# Side-chain swaps in an antibody against an Emiliania huxleyi protein

The target is a ubiquitin-like domain-containing protein from Emiliania huxleyi.

Target sequence: MELCAVLAEPEEASAPVQIFVKTLQGQTITLDVSLDASVAAVYQALQDKQCLPACQLRLIFSSKEMNPARLTLTLRWYGVTRESTLHVLLRL

Starting antibody Fv, numbered sequentially along each chain: VH: EVQLVESGAEVKKPGASVKVSCKASGYTFTDYAIHWVRQAPGQRLEWMGWIITGYSLLKYSQKFQDRVTITRDTSASTAYMELSSLRSEDTAIYYCARDIEETDPNGRKEALLGMAYWGQGTLVTVSS VL: QSALTQPASVSGSPGQSITISCTGTSSDIGYYDYVSWFQQHPGKAPKLMLYDVSKRPSGVSSRFSGSKSGNTASLTISGLQAEDEADYYCSSYAYDFSLVFGGGTKLTVL

Here is the predicted structure of the unmutated complex.
Amino acid sequence: MELCAVLAEPEEASAPVQIFVKTLQGQTITLDVSLDASVAAVYQALQDKQCLPACQLRLIFSSKEMNPARLTLTLRWYGVTRESTLHVLLRL
Amino acid sequence: EVQLVESGAEVKKPGASVKVSCKASGYTFTDYAIHWVRQAPGQRLEWMGWIITGYSLLKYSQKFQDRVTITRDTSASTAYMELSSLRSEDTAIYYCARDIEETDPNGRKEALLGMAYWGQGTLVTVSS
Amino acid sequence: QSALTQPASVSGSPGQSITISCTGTSSDIGYYDYVSWFQQHPGKAPKLMLYDVSKRPSGVSSRFSGSKSGNTASLTISGLQAEDEADYYCSSYAYDFSLVFGGGTKLTVL
């Protein structure tokens, strides 16, 4: 059920890579994702791990907020590469 | 051609539930969110919620969150909105809508947030 | 979530320019630049005229333009024509990606 299981997803030929998500609590969550997946996939993985409902989260990379409603924009589009660190903020 | 086709008009009694369907065609259903918007006669548009159809991600309007359930069936390319505990003030036309597709000036595709494609609307009448 | 504030009505003569305002708070319209404008003729579904503040969908006349400053967005229609007579709604995403519509503006072309 976790994002690692998503490796069977029939989306892209791109192999999963490891990325990191750093929470406000100082935790680092490791995810295996395709860079050709939507940002929504990362929000889904965070929600599944029961960190918080996705609607309460802001994912930030390179000073850009990653919008889950922009489904056609990939992690690669945002400039995410292997071993990139994304940051989670809470929405106020 | 992107099309959203909604289910037919419904007449319901107070206290009942209604489930409106929105069948999508002409695009990859799981690539876009579906919004639900209603409009009572002579009234403004009200947003009810969105669902990101390729994932288990959704957002409900605070006004409706206790009574609305938005779901989808990806194998049927269909979104659903169910409103429970109906009251006379729920009499309205219920629309589904999809965001516009765009490519930014650098040639990259962007997720689209303008609701450009609308269903024909489903009239739900709640009468005693 | 309260509706964004729009004037109830505006009017203009053919050939004139008119502007419709849409005002909210820093937690909705002022938070992002995700403002859309919709035109609605009686008995029809809304039609998207602008999105992301000022972008026009393909097929929408360049007479329609948009801007935003602080918590207020504006739709400007130049070269007003009879077919522009309709209801106009703004919308914006709020900080939490909920969406809010304005109360609507009836445009009359005299």

All structures and binding effects described here are computed predictions, not measurements.

## 1. What does light Tyr34→Asp do?

Result: Predicted binding is weaker, so the starting design remains the parent.

In CDR-L1, Tyr34 hydrogen-bonds to target Asn67 and packs against Arg70. The shorter aspartate may not reach those partners, but the variant cannot be placed reliably enough to tell.

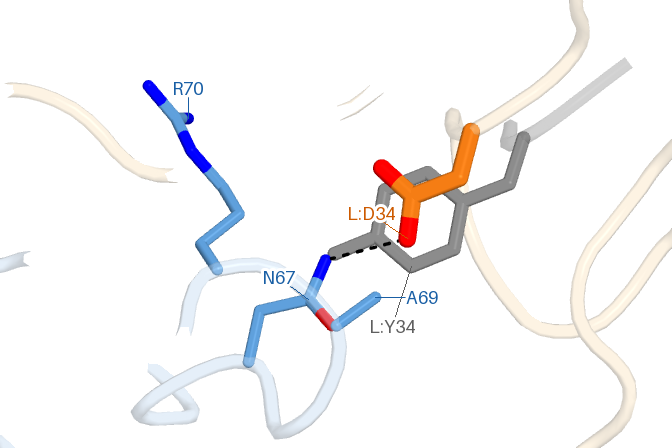
Light Tyr34→Asp beside target Asn67, Ala69 and Arg70, with the old side chain gray, the new one orange and target residues blue. These views use one predicted model apiece and draw its polar contacts as dashes; the text follows the consensus of the predictions, so the two can differ.

## 2. What about heavy Glu102→Thr/Leu112→Asp?

Result: A large predicted gain makes this the new parent.

Both swaps lie in CDR-H3. Leu112 only grazes target Ala69, whereas Asp112 forms a salt bridge with target Arg70. Heavy Tyr55 also gains a hydrogen bond to target Ser38. Neither residue at heavy 102 contacts the target steadily, but with both swaps made together, the salt bridge cannot be given the credit.

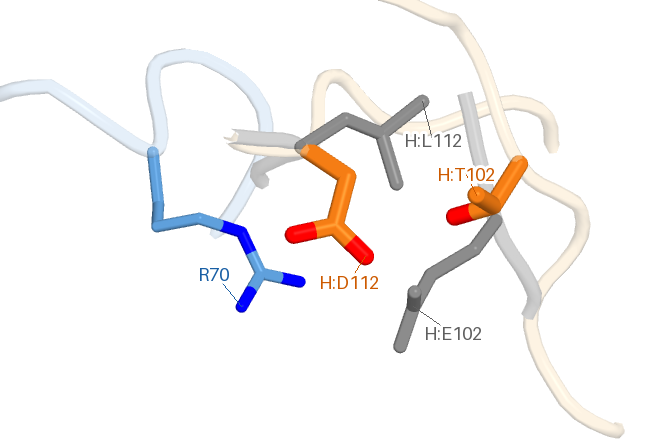
Heavy Glu102→Thr/Leu112→Asp, with target Arg70.

## 3. How does heavy Asp31→Pro/light Tyr32→Met fare?

Result: Predicted affinity decreases sharply.

Heavy Asp31 only brushes target Leu71, while light Tyr32 hydrogen-bonds to target Glu65. Methionine has no hydroxyl for that bond, and proline could distort CDR-H1. Either might matter, and the variant's binding position is uncertain.

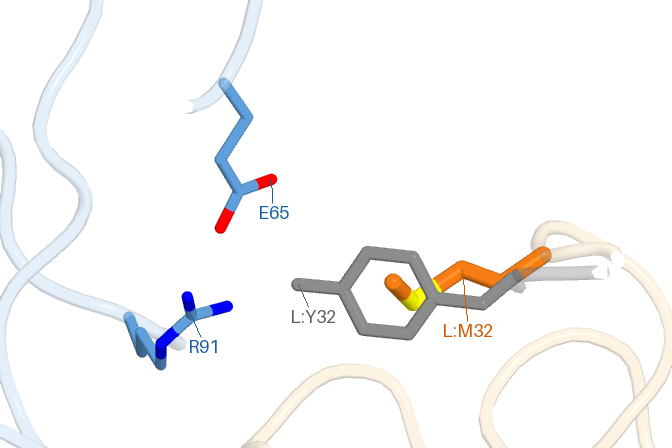
Light Tyr32→Met near target Glu65 and Arg91, overlaid on the parent's pose.

## 4. What follows from heavy Leu113→Ile/light Tyr32→Gly/light Tyr95→Ser?

Result: The model finds this variant much less likely to bind.

Heavy Leu113 rests against target Ala69 and Arg70, and light Tyr32 bonds to target Glu65. Light Tyr95 lies against target Arg58 and Leu92, with hydrogen bonds to Arg91 and Leu92. Removing both rings plausibly strips away useful surface, though no dependable pose emerges to confirm it.

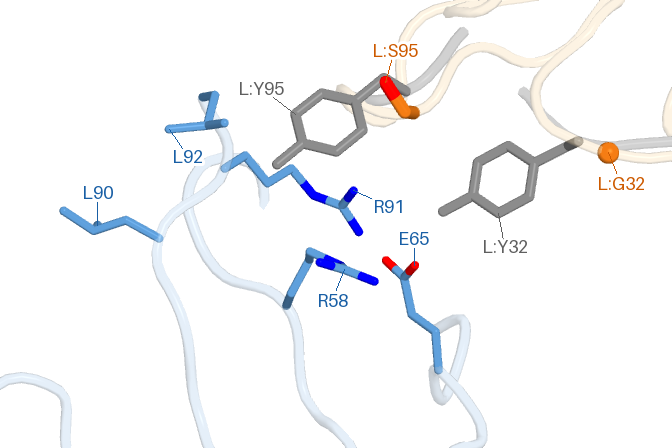
Light Tyr32→Gly/Tyr95→Ser near target Arg58, Glu65, Arg91 and Leu92, overlaid on the parent's pose.

## 5. What happens with light Tyr95→Arg/Phe97→Trp?

Result: This is a predicted loss, and the parent stays.

In CDR-L3, Phe97 contacts target Asn67, Pro68 and Arg91. Tryptophan gives up Asn67 but extends to target Tyr43, Ala54 and Cys55. Arg95, however, loses the tyrosine's hydrogen bonds and only skims target Arg91 and Leu92. A positive charge may be unwelcome near the target's arginines, although neither swap is isolated.

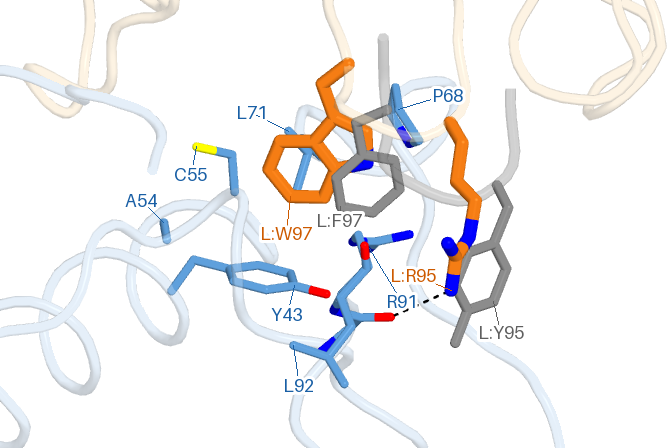
Light Tyr95→Arg/Phe97→Trp, with target Tyr43, Ala54, Cys55, Pro68, Arg91 and Leu92.

## 6. What is the effect of heavy Leu57→Tyr?

Result: Predicted binding is far weaker.

Leu57, in CDR-H2, nestles against Ala40, Tyr43 and Gln44 on a target helix. The model finds no convincing placement for the variant. A long, rigid ring may not fit where the compact leucine does.

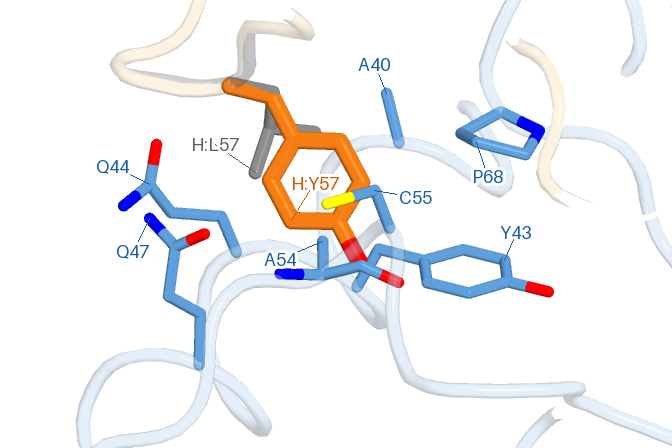
Heavy Leu57→Tyr near target Ala40, Tyr43 and Gln44, overlaid on the parent's pose.

## 7. How about heavy Ile52→Leu/light Tyr34→Asp/light Phe97→Trp?

Result: Predicted affinity increases greatly, and all three swaps carry forward.

Light Trp97 spreads over target Tyr43, Ala54, Cys55, Pro68, Leu71 and Arg91, a largely nonpolar patch that plausibly suits its broad ring. Heavy Leu52 keeps isoleucine's contact with target Leu71 but leaves Pro68. That proline gains packing from light Tyr32 and a hydrogen bond to its backbone from light Tyr93.

Light Tyr34 makes only glancing contacts in this parent, as does its replacement, which may explain why aspartate is now tolerated. Trp97 is a tempting explanation for the gain, but it is never tested alone.

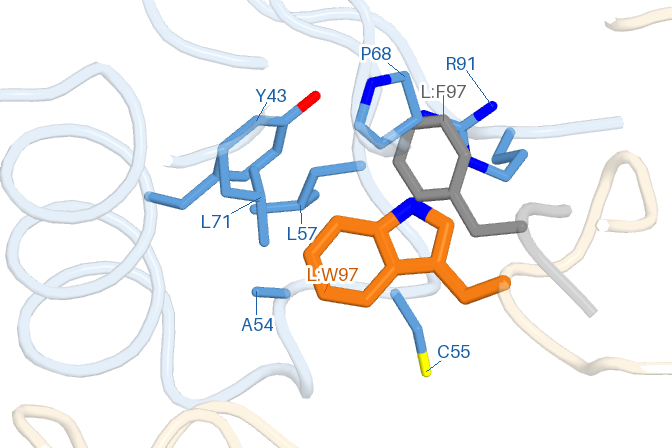
Light Phe97→Trp among target Tyr43, Ala54, Cys55, Pro68, Leu71 and Arg91.

## 8. What does light Tyr95→Glu change?

Result: Predicted affinity decreases.

Glutamate forms a salt bridge with target Arg58 and keeps the backbone hydrogen bond to Arg91. It loses tyrosine's packing against both arginines and the bond to target Leu92's backbone. Light Tyr32 and Trp97 also lose contacts with target Arg91. The aromatic ring appears to be worth more here than a complementary charge.

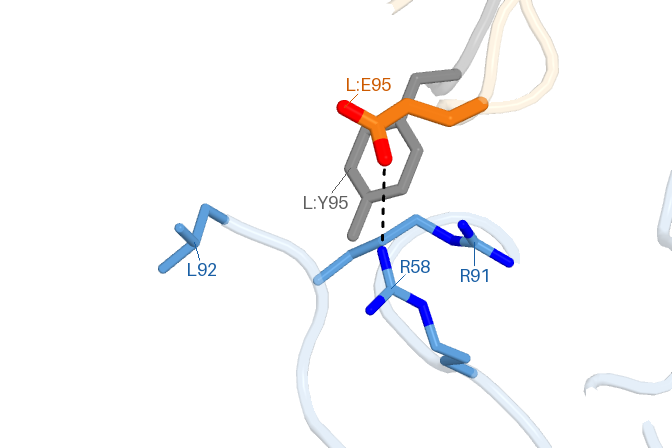
Light Tyr95→Glu, with target Arg58, Arg91 and Leu92.

## 9. What comes of heavy Asp112→Leu?

Result: Predicted binding is stronger, and this becomes the parent.

Restoring leucine removes the salt bridge to target Arg70, but the side chain packs against both Ala69 and Arg70. Neighboring heavy Leu113 gains a backbone-to-backbone hydrogen bond with target Ala69. Nonpolar contact seems to serve this loop better in the current design. That hints that heavy Thr102 contributed in trial 2, although the surroundings have since changed.

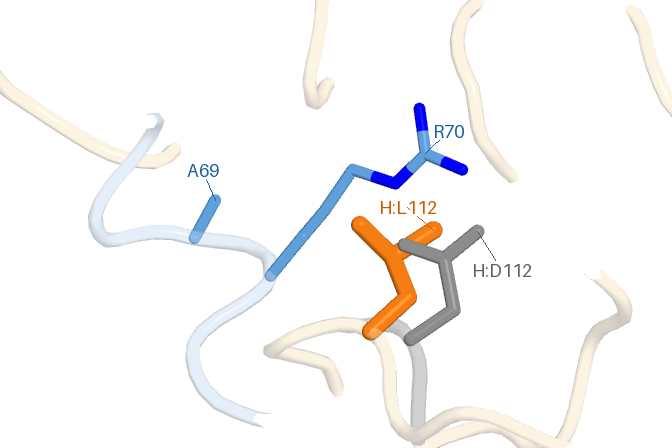
Heavy Asp112→Leu beside target Ala69 and Arg70.

## 10. How does heavy Leu57→Phe/light Tyr32→His perform?

Result: The pair brings a large predicted loss.

Heavy Leu57 still sits against the target helix. Light Tyr32 now hydrogen-bonds to target Glu65 and Arg91 and packs against Glu65 and Pro68. Phenylalanine may crowd the helix, and histidine may fall short of tyrosine's partners, but the modelled complex is too uncertain to say.

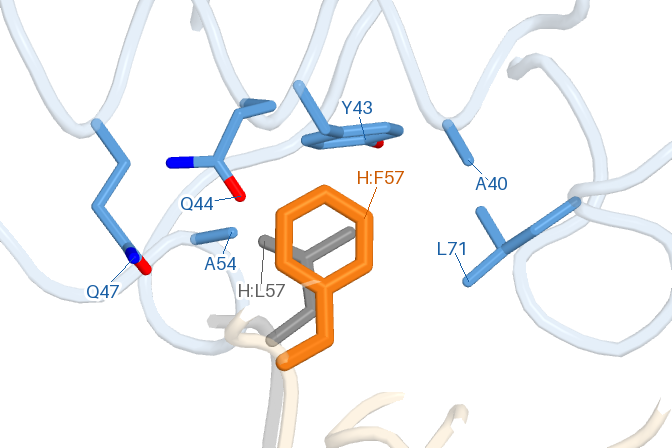
Heavy Leu57→Phe, with target Ala40, Tyr43 and Gln44.

## 11. What about heavy Ser56→Tyr/light Tyr95→Ile?

Result: By the model, binding becomes much less likely.

Heavy Tyr56 retains serine's backbone hydrogen bonds to target Gln44 and Gln47 and adds packing on Gln44. Light Ile95 holds on to target Arg91 but loses Arg58. The missing ring at light 95 fits the earlier pattern, yet these modest contact changes do not explain so large a drop.

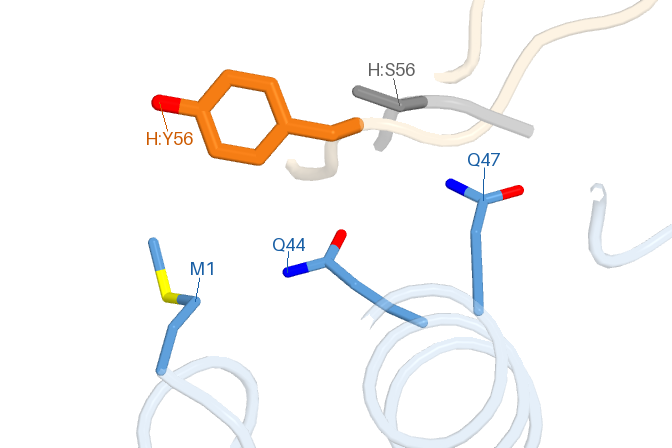
Heavy Ser56→Tyr beside target Gln44 and Gln47.

## 12. What does heavy Leu52→Ile/heavy Ala111→Leu/light Tyr32→Asp do?

Result: Predicted affinity falls steeply.

No trustworthy pose is found. In the parent, heavy Leu52 touches target Leu71, and heavy Ala111 sits against target Thr72 with a backbone hydrogen bond. Leucine may be too bulky at 111. Light Asp32 would also replace a hydrogen-bond donor with a negative charge near target Glu65.

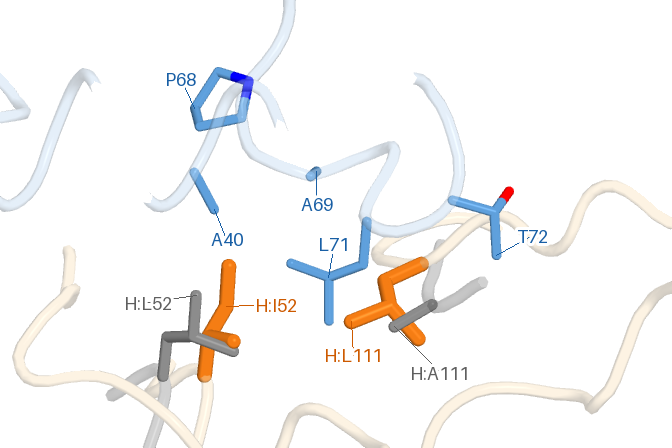
Heavy Leu52→Ile/Ala111→Leu, with target Ala69, Leu71 and Thr72.

## 13. What happens with heavy Ala111→Pro/Leu113→Glu?

Result: Predicted binding is much weaker.

Pro111 still touches target Thr72 but loses the backbone hydrogen bond, as might be expected of a residue with no amide hydrogen. Glu113 loses leucine's packing and backbone bond with target Ala69. The salt bridge from heavy Glu110 to target Arg70 also disappears, suggesting that this stretch of CDR-H3 is unseated.

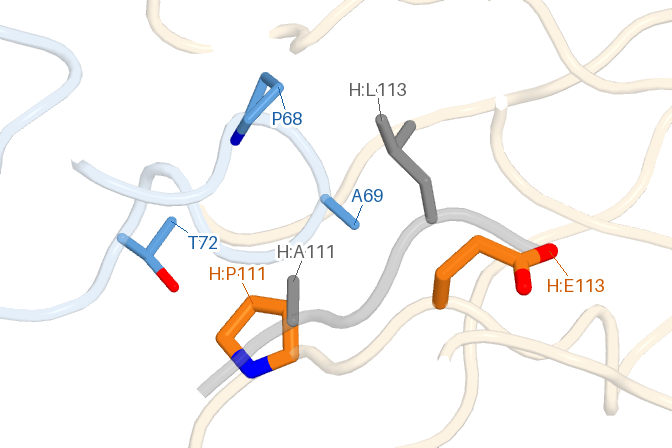
Heavy Ala111→Pro/Leu113→Glu, with target Pro68, Ala69 and Thr72.

## 14. How does heavy Tyr55→Glu fare?

Result: This single swap gives a large predicted loss.

Tyr55 hydrogen-bonds to target Ser38 and covers Ala40, Ala41 and Gln44, while glutamate keeps only Ala40. The backbone bonds from heavy Ser56 to target Gln47 and heavy Leu113 to target Ala69 go too. The target's small alanines probably suit a flat ring better than a charged group.

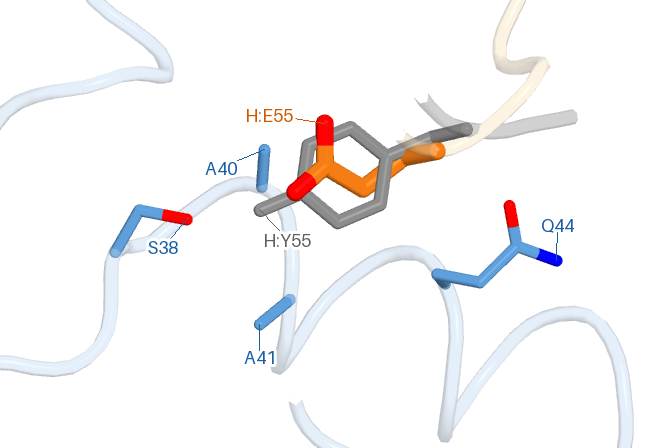
Heavy Tyr55→Glu, with target Ser38, Ala40, Ala41 and Gln44.

## 15. What follows from heavy Leu57→Trp/light Tyr93→Met/light Asp96→Trp?

Result: Predicted affinity decreases markedly.

Heavy 57 again receives a ring against the target helix. Light Tyr93 packs on target Pro68 and Ala69 and bonds to Pro68's backbone through a hydroxyl that methionine lacks. Light Asp96 only grazes target Cys55 and Arg91. With the variant's position unresolved, no single swap can be blamed.

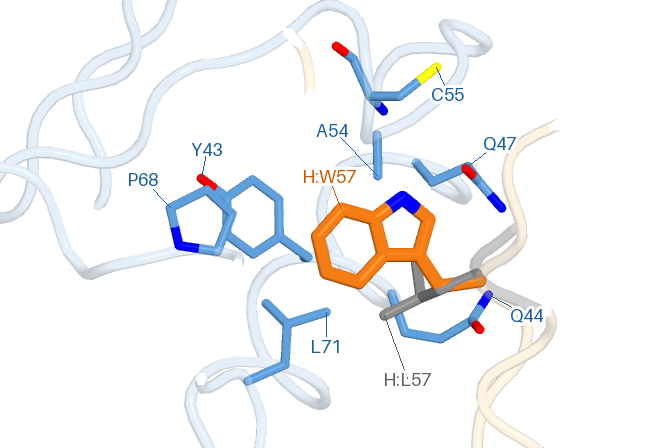
Heavy Leu57→Trp near target Tyr43, Gln44 and Gln47, overlaid on the parent's pose.

## 16. What is the effect of light Tyr32→Ala?

Result: The variant is far less likely to bind, by the model.

Alanine loses the hydrogen bonds to target Glu65 and Arg91 and the packing on Glu65 and Pro68, leaving a faint touch on Asn67. Light Tyr31 picks up a bond to target Glu65, apparently without compensating. This lone swap suggests that losing Tyr32 also hurt the earlier combinations.

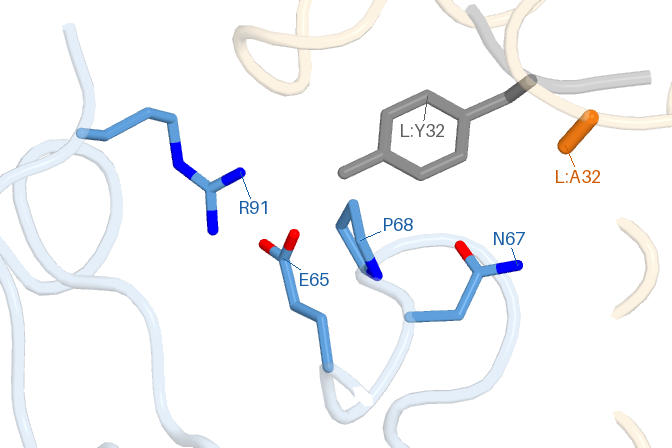
Light Tyr32→Ala, with target Glu65, Asn67, Pro68 and Arg91.

## 17. What does heavy Leu52→Ile/Tyr55→Ile/Leu113→Phe change?

Result: The outcome is a large predicted loss.

Ile52 adds target Ala40 and Thr72 to the Leu71 contact, and Phe113 preserves leucine's interactions with target Ala69. Ile55 keeps the helix packing but cannot hydrogen-bond to target Ser38. Heavy Ser56 loses target Gln47, heavy Leu57 loses target Tyr43, and heavy Glu110 loses its salt bridge. The added packing seems not to offset these losses.

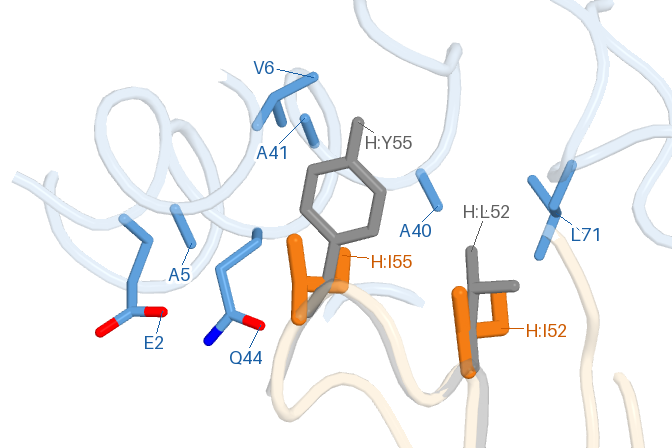
Heavy Leu52→Ile/Tyr55→Ile near target Ala40, Ala41, Gln44 and Leu71, with the parent overlaid on the variant's pose.

## What the predictions favor

The best design comes from trial 9. It carries heavy Ile52→Leu/Glu102→Thr and light Tyr34→Asp/Phe97→Trp. Its modelled interface is confident, and its predicted binding is far stronger than the starting design's.

Final sequence: VH: EVQLVESGAEVKKPGASVKVSCKASGYTFTDYAIHWVRQAPGQRLEWMGWILTGYSLLKYSQKFQDRVTITRDTSASTAYMELSSLRSEDTAIYYCARDIETTDPNGRKEALLGMAYWGQGTLVTVSS VL: QSALTQPASVSGSPGQSITISCTGTSSDIGYYDDVSWFQQHPGKAPKLMLYDVSKRPSGVSSRFSGSKSGNTASLTISGLQAEDEADYYCSSYAYDWSLVFGGGTKLTVL

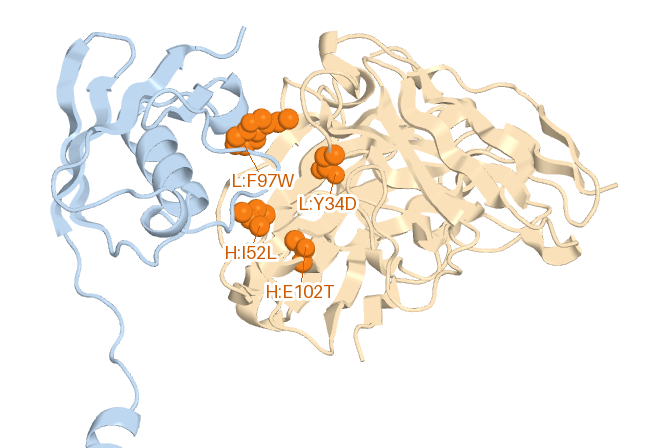
The final complex, with the target pale blue, the antibody pale orange and side chains that differ from the start as orange spheres.

Against the target's Ala40–Gln47 helix, the predictions favor tyrosine at heavy 55, which both packs and bonds to target Ser38, and a compact leucine at heavy 57. Every variant with a ring at 57 is a predicted loss.

Along the target's Pro68–Thr72 loop, they favor nonpolar packing and backbone hydrogen bonds from heavy Ala111, Leu112 and Leu113, with heavy Glu110 pairing with target Arg70. Heavy Leu52 and light Tyr93 also cover this loop, though neither is tested alone.

On the light chain, they favor Tyr32 against target Glu65, Pro68 and Arg91, and Tyr95 against target Arg58 and Arg91. Light Trp97 covers the patch around target Tyr43, Cys55 and Pro68, but its support comes only from a combination.

The model argues against shrinking the contact tyrosines, disturbing CDR-H3's backbone bonds, or trading packing for charge. At both light 95 and heavy 112, an uncharged side chain that packs well is predicted to bind more strongly than an acidic one that forms a salt bridge.